# Mutating a nanobody against a Halobacterium PadR regulator

The target was a PadR family transcription regulator from Halobacterium.

Target sequence: MSGETQSYPELPVSPRAVLPAFQMLSAPQRDTFVAVLQLVDDGTPPSGMRVVSRVERLGQPSSQQTIYRALSELQEYGYLRQFDGEGRAQQYVPTRNGVAAFWSAREMEARAVLS

Starting nanobody, numbered sequentially along the chain: EVQLVESGGGVVQPGGSLRLSCAASGSDFSDYDFAWYRQAPGKQRELVALITSVGLTISADSVKGRFTISRVNAKDTVYLQMNSLRPEDTALYYCYMGSDDIFSEEKYWGQGTLVTVSS

Predicted complex (target, then binder):
């Protein structure tokens, strides 16, 4: 079987699903993800209403409806995951891939400025 | 094949401390989020604390400042340090392991370890 090698490599070993780049997200989506990160950094469970309040403190006016839509879209894209809290408001955590995409975007910005 | 084994529960006086452990086997530990949940008699199960695969943590308001979740990936173990325990912390405490991949439905629960806070 000489065609193996393809081989070999085989199906590519994808380390994770590919998300849209953070810079391709809409402004409400980016602000919403940052709000979740800030709440998690504070150790605070990111409920939807806490995310709404935190986005308001970031200075961008977004309706509650817009922010909940952004939360849903970020989940569909693989940036956020809901965690089980039966009987509670939905709560969100960033995924490993979402954190990586965010930091990759920040690293690219820093490199562009410092180069 | 995936197993979660909790330990460290027991009886303690108010103001005391306990450390719970959850040993995971049968999976690649570092790829998962972990949490502690608790269920008191007659109540709904509730989240106590969660730690993501990248080490970010959250805690329920009722335990923030008193309980700390941590993980040691080299030991495949998650911990819950519980300080300043109160009678209302009495519950069966469960370890939870879930994938942070939204396309995965992997969720695993331990059998629980009982914590009783009474004088």
């Amino acid at each position: 079987m000489s065609g193996e090698t393809q081989s070999y490599p085989e199906l590519p070993v994808s380390p994770r699903a590919v998300l849209p780049a953070f810079q391709m997200l809409s402004a409400p989506q980016r602000d919403t993800f940052v709000a979740v990160l800030q709440l998690v950094d504070d150790g605070t469970p990111p409920s939807g209403m806490r995310v709404v309040s935190r986005v308001e403190r970031l200075g961008q006016p977004s309706s509650q409806q817009t922010i909940y839509r952004a939360l849903s879209e970020l989940q569909e894209y693989g940036y956020l995951r809901q965690f089980d809290g039966e009987g509670r408001a939905q709560q969100y955590v960033p995924t490993r891939n979402g954190v990586a995409a965010f930091w990759s975007a920040r690293e690219m910005e820093a490199r562009a400025v410092l180069s | 094949e995936v197993q979660l084994v909790e330990s460290g529960g027991g009886v303690v006086q108010p103001g005391g401390s306990l450390r719970l452990s959850c040993a995971a086997s049968g999976s690649d530990f570092s790829d998962y989020d972990f949490a502690w949940y608790r269920q008191a008699p007659g109540k709904q199960r509730e989240l106590v604390a969660l730690i993501t695969s990248v080490g970010l943590t959250i805690s329920a308001d009722s335990v923030k400042g008193r309980f700390t979740i941590s993980r040691v990936n080299a030991k495949d173990t998650v911990y819950l340090q519980m300080n300043s325990l109160r009678p209302e912390d009495t519950a069966l405490y469960y370890c939870y392991m879930g994938s942070d991949d939204i396309f995965s439905e992997e969720k695993y629960w331990g059998q629980g370890t009982l914590v009783t806070v009474s004088s």

All structures and binding changes described here were predicted by computation, not measured.

## Step 1: D100P

Predicted binding by the D100P variant trailed far behind that of the starting design. In the nanobody's CDR3, Asp100 had formed a salt bridge with the target's Arg96, hydrogen-bonded to that residue's backbone and rested against the neighboring Thr95. Proline can supply neither polar interaction, which may explain why the variant had no reliable pose. The mutation was dropped.

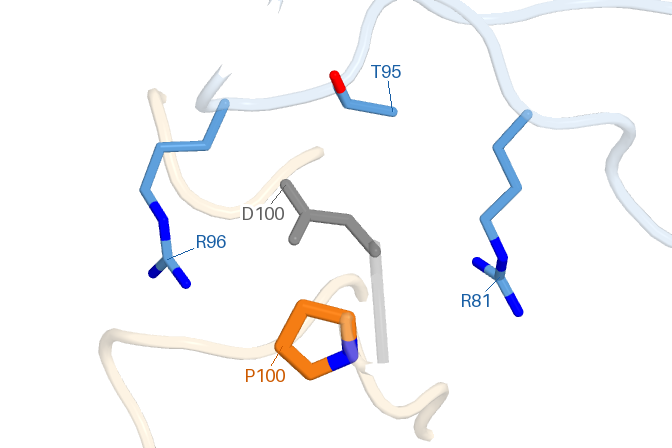
D100P laid onto the earlier design's pose, with the old side chain in gray, the new one in orange and the target's Arg81, Thr95 and Arg96 in blue. Dashes in these pictures mark polar contacts in a single prediction; a bond that most other predictions lack is treated as absent in the text.

## Step 2: I102T

The I102T variant was scored against the starting design, and its predicted binding was judged better. Ile102 in CDR3 had lain against the target's Glu76 and Gly78. Threonine instead touched Gln75 and Arg81 and hydrogen-bonded to the backbone of Leu80, suggesting that a small polar side chain suited this spot. The nanobody's Phe103 also picked up a contact with the target's Glu76. This variant became the running best.

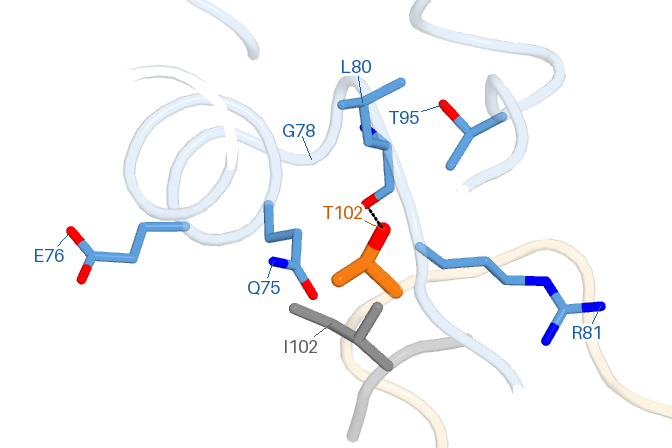
I102T with the target's Gln75, Glu76, Gly78, Leu80 and Arg81.

## Step 3: S104D

Introduced into the binder, S104D left the predicted affinity about the same. Neither serine nor aspartate at this CDR3 position made a lasting contact, so the new charge apparently had no partner. A few contacts with the target's Arg81 and Thr95 slipped elsewhere, at no evident cost. Ser104 stayed.

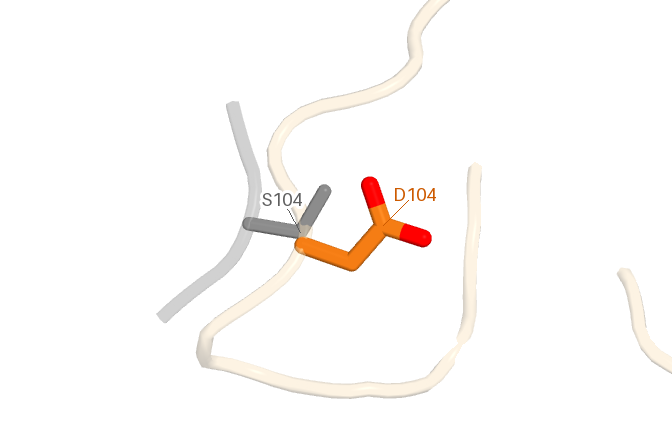
S104D, with no target residue close enough to be drawn.

## Step 4: T57S/Y96N/F103Y/Y108R

With T57S/Y96N/F103Y/Y108R, the predicted affinity fell steeply. Of the replaced nanobody residues, Phe103 had the firmest contacts, with the target's Glu76 and Gly78. Thr57 had only grazed Val40 and Gly43, Tyr96 had brushed Arg81, and Tyr108 had no steady partner. The variant could not be placed with confidence, leaving no way to single out a culprit. All four mutations were discarded.

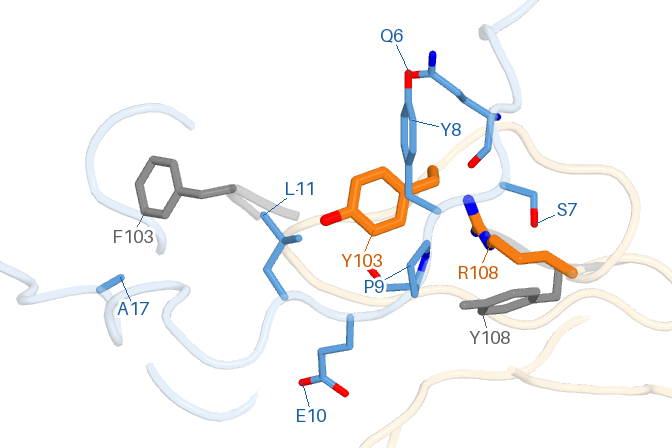
F103Y and Y108R laid onto the earlier design's pose, with the target's Gln6 through Leu11 and Ala17.

## Step 5: S53V

Modelled binding by the S53V variant surpassed that of the running best. Ser53 in CDR2 had hardly reached the target's Arg96, whereas valine settled against it. Arginine has a hydrocarbon stretch beneath its charged tip, and a small hydrophobic neighbor plausibly helped to bury it. Val53 was carried forward.

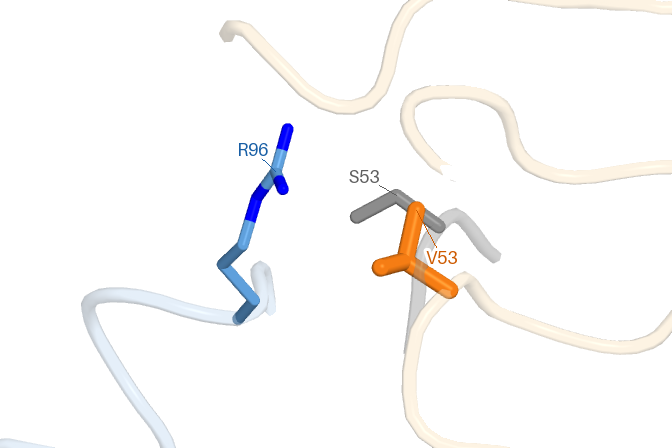
S53V beside the target's Arg96.

## Step 6: T102W

Scored against the running best, T102W was predicted to bind worse. Tryptophan gave up threonine's contact with the target's Gln75 and its hydrogen bond to the Leu80 backbone. It lay against Glu76 and Gly78 instead, much as isoleucine had. Both larger, more hydrophobic residues therefore fared worse than threonine, perhaps because they missed that hydrogen bond. Thr102 was retained.

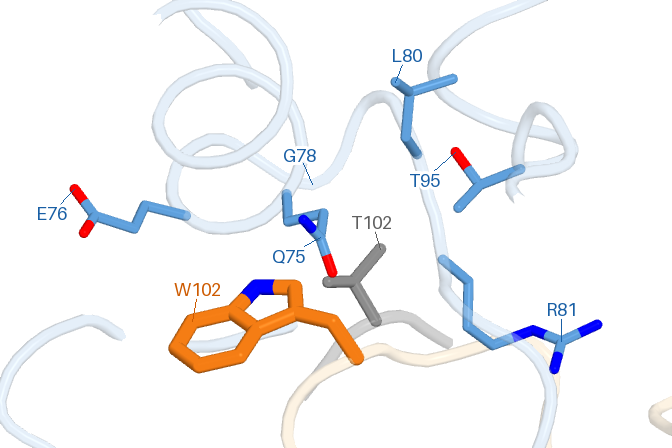
T102W with the target's Gln75, Glu76, Gly78, Leu80 and Arg81.

## Step 7: L56A/I58N

Introducing L56A/I58N severely compromised the predicted affinity. Both of these CDR2 residues had leaned on the target's Val40, and Ile58 had also covered the loop from Gly43 to Pro46. Shrinking one and making the other polar probably stripped away too much nonpolar contact, although no dependable pose emerged to show it. The pair was rejected.

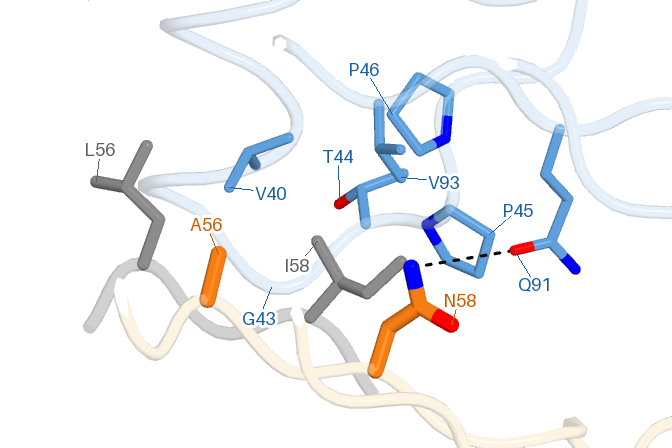
L56A/I58N with the target's Val40, the Gly43 to Pro46 loop, Gln91 and Val93.

## Step 8: L56I/S99E

With L56I/S99E, the computed affinity declined. Locally, both changes looked useful. Ile56 held on to the target's Val40 and added Pro94, while Glu99 kept serine's main-chain hydrogen bond to Arg81 and gained a salt bridge with Arg16.

Elsewhere, however, the nanobody's Ile58 lost touch with the target's Gly43 and Thr44, and its Ser59 lost a backbone hydrogen bond to Gly43. Its Asp61 also came near the target's like-charged Glu86. These costs may have outweighed the gains, and neither mutation was kept.

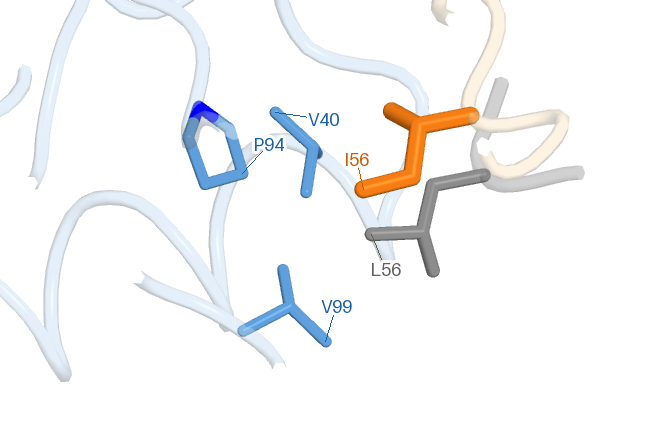
L56I with the target's Val40, Pro94 and Val99.

## Step 9: D100A

The D100A variant's predicted binding fell far short of the running best's. Alanine removed the carboxylate that had engaged both the side chain and the backbone of the target's Arg96, and again no trustworthy pose was found. Since alanine lacks proline's backbone constraints, the two results together pointed to the loss of the aspartate itself. Asp100 remained.

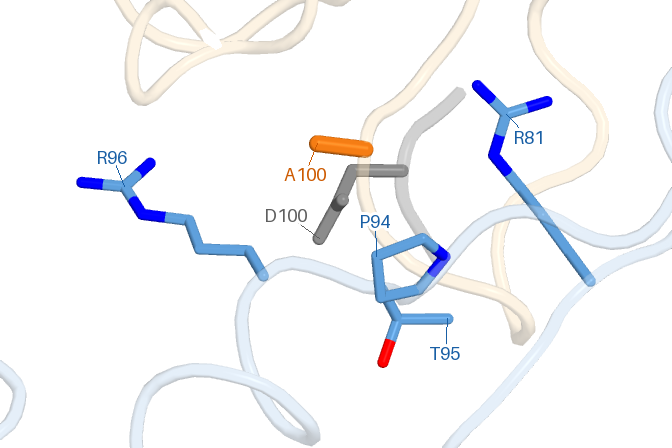
D100A with the target's Arg81, Pro94, Thr95 and Arg96.

## Step 10: I58P

When I58P was compared with the running best, its modelled binding was judged much worse. Proline still met the target's Val40 and Gly43 but no longer reached Thr44, Pro45 or Pro46. Its ring apparently covered too little of that loop, and it may also have strained the nanobody's backbone. The mutation was set aside.

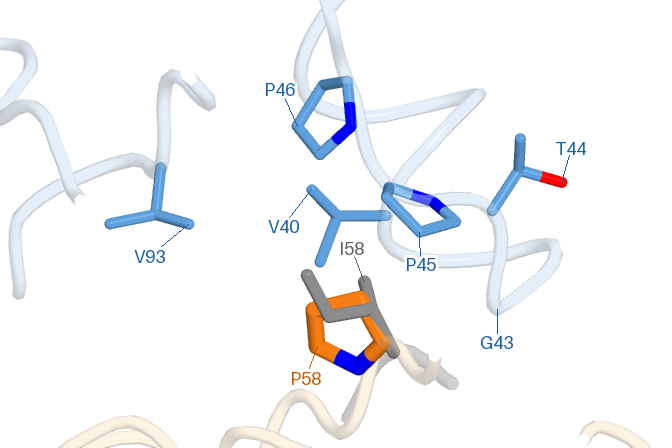
I58P with the target's Val40, the Gly43 to Pro46 loop and Val93.

## Step 11: D33Y/S99E

Together, D33Y/S99E sharply reduced the predicted affinity. Asp33 in CDR1 had been in light contact with the target's Arg81 and Val93, and Ser99 had bonded to Arg81 through its main chain. A bulky tyrosine may have crowded this area, but the variant's pose was too uncertain to tell, and S99E had already featured in a setback. Both were dropped.

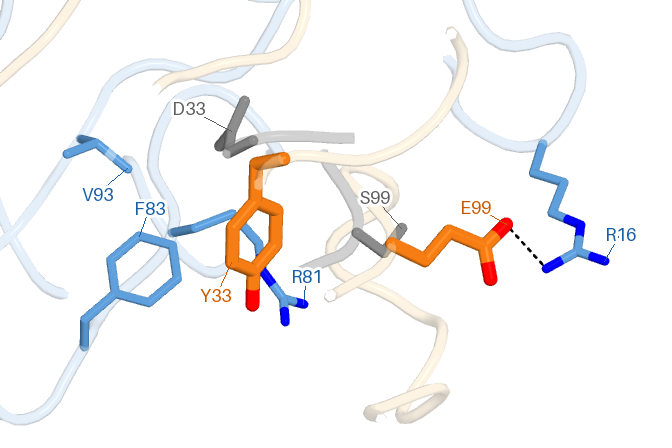
D33Y/S99E with the target's Arg16, Arg81, Phe83 and Val93.

## Step 12: V53S/L56T

With V53S/L56T, the expected affinity dropped a long way. The restored Ser53 hydrogen-bonded to the target's Arg96 where valine had made nonpolar contact, and Thr56 still touched Val40. In CDR3, contacts with the target's Thr95 and Glu76 disappeared. Undoing step 5 probably accounted for part of the decline, and a smaller, more polar residue against Val40 may have added to it. The running best was unchanged.

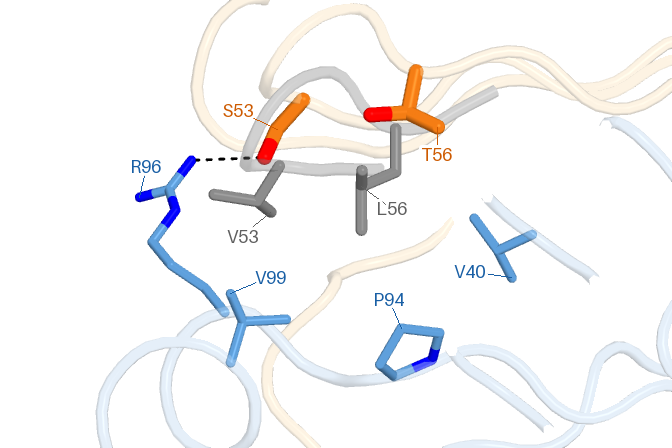
V53S/L56T with the target's Val40, Pro94, Arg96 and Val99.

## Step 13: S59N

Predicted binding by the S59N variant resembled that of the running best. This CDR2 position held the target's Gly43 through a hydrogen bond between the two backbones. Asparagine preserved that bond, which likely explains why the side chain made little difference. Ser59 was left in place.

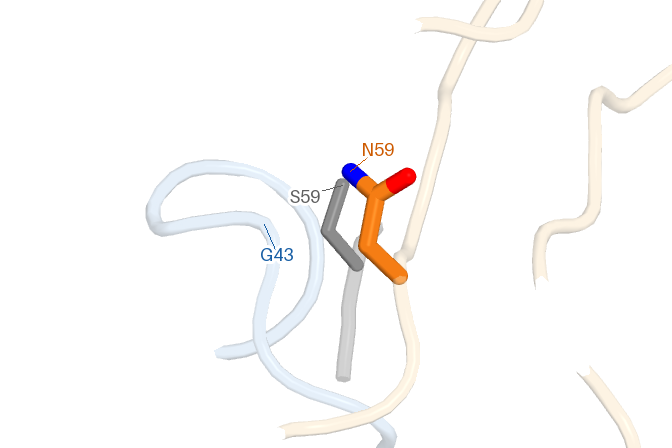
S59N beside the target's Gly43.

## Step 14: I58T/G98Q

The I58T/G98Q variant was judged to bind better than the running best in the predictions. Threonine, branched like isoleucine, kept the contacts with the target's Val40 and Gly43 through Pro45, losing Pro46. In CDR3, Gly98 had only skimmed the target's Arg81, whereas glutamine hydrogen-bonded to the backbone of Gln82 and lay against Phe83.

The nanobody's Ala35, Leu47 and Val54 also gained contacts, with the target's Phe83, Gln91 and Leu11 respectively, while its Lys64 lost a hydrogen bond to Asp42. Filling the space beside glycine is an appealing explanation, but neither mutation was tried alone. Both were carried forward.

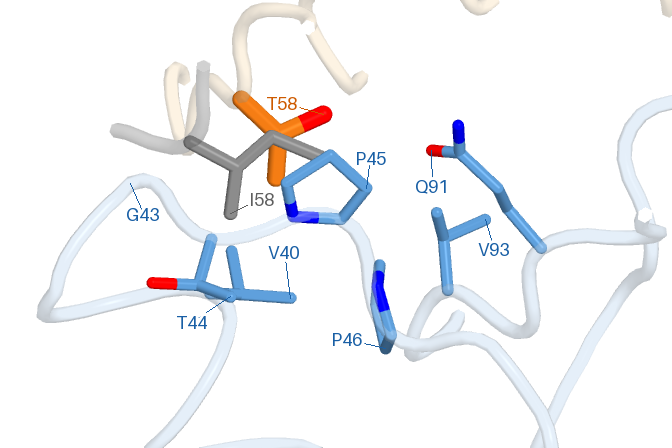
I58T with the target's Val40, the Gly43 to Pro46 loop, Gln91 and Val93.

## Step 15: T52S/V54T

Introduced into CDR2, T52S/V54T weakened the predicted affinity. Ser52 kept a faint contact with the target's Val93 but lost the one with Pro94. Thr54 stayed against Arg96 but let go of Leu11. Each swap gave up a methyl group, so reduced nonpolar contact was a plausible cause. Neither was adopted.

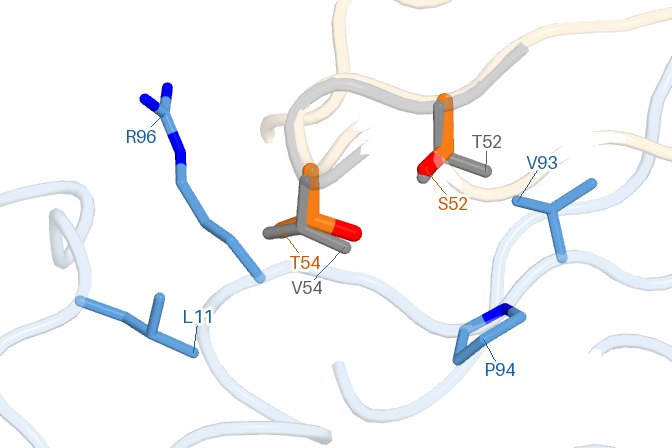
T52S/V54T with the target's Leu11, Val93, Pro94 and Arg96.

## Step 16: V54L/Y96F/S99P/E105D

With V54L/Y96F/S99P/E105D, the predicted affinity rose. Leu54 remained against the target's Arg96 and traded Leu11 for Val99 on the same helix as that arginine. The nanobody's Phe96 touched the target's Phe83, as tyrosine had. Pro99 preserved the main-chain hydrogen bond to Arg81 and may have stiffened CDR3, while Asp105 brushed Arg81 where glutamate had made no steady contact.

Elsewhere, the nanobody's Gln44 gained a hydrogen bond to the backbone of the target's Gly87, its Thr52 settled against Val93, and its Lys64 lost a hydrogen bond to Thr44. The gain could not be assigned to any one mutation, and all four were kept.

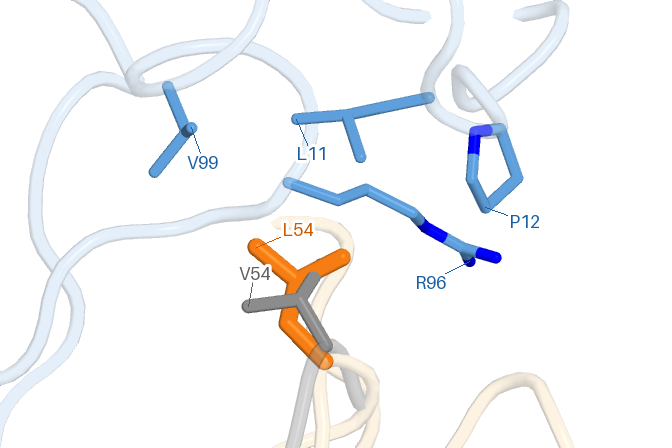
V54L with the target's Leu11, Pro12, Arg96 and Val99.

## What the predictions favor

The best design overall came from step 16 and carried S53V/V54L/I58T/Y96F/G98Q/S99P/I102T/E105D. It had a confidently modelled interface and was predicted to bind far better than the starting nanobody.

Final sequence: EVQLVESGGGVVQPGGSLRLSCAASGSDFSDYDFAWYRQAPGKQRELVALITVLGLTTSADSVKGRFTISRVNAKDTVYLQMNSLRPEDTALYYCFMQPDDTFSDEKYWGQGTLVTVSS

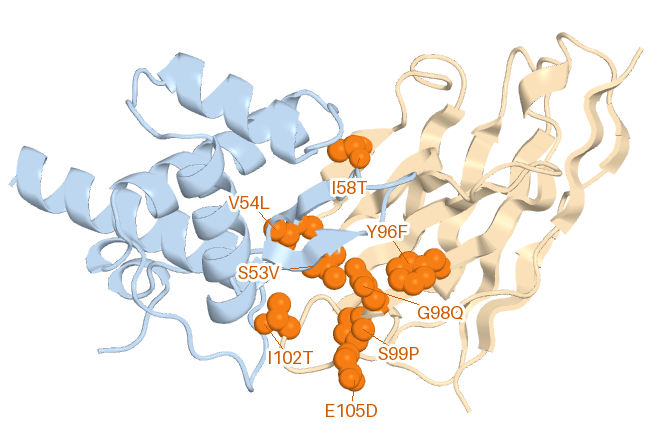
The final complex, with the target in pale blue, the nanobody in pale orange and the side chains that differ from the start as orange spheres.

Around the target's Arg96, the predictions favor both charge pairing and nonpolar cover. Asp100 provided the former, joined by a salt bridge from the nanobody's Asp31. Valine at 53 provided the latter, as did leucine at 54, though leucine arrived with other mutations.

At the target's Val40 and the Gly43 to Pro46 loop, they favor leucine at nanobody position 56 and a branched residue, isoleucine or threonine, at 58. Along the target strand from Leu80 to Phe83, the preferred design had glutamine at 98 and an aromatic ring at 96, both against Phe83. A small polar threonine was preferred at 102, although its hydrogen bond to the target's Leu80 was absent from the final model. Positions 59 and 104 each tolerated the one swap tried.

The predictions argue against removing Asp100, putting proline at 58 or placing a large hydrophobic residue at 102. Less directly, they discourage glutamate at 99 and smaller or more polar residues at 52, 54 and 56, all of which were tried only in combinations.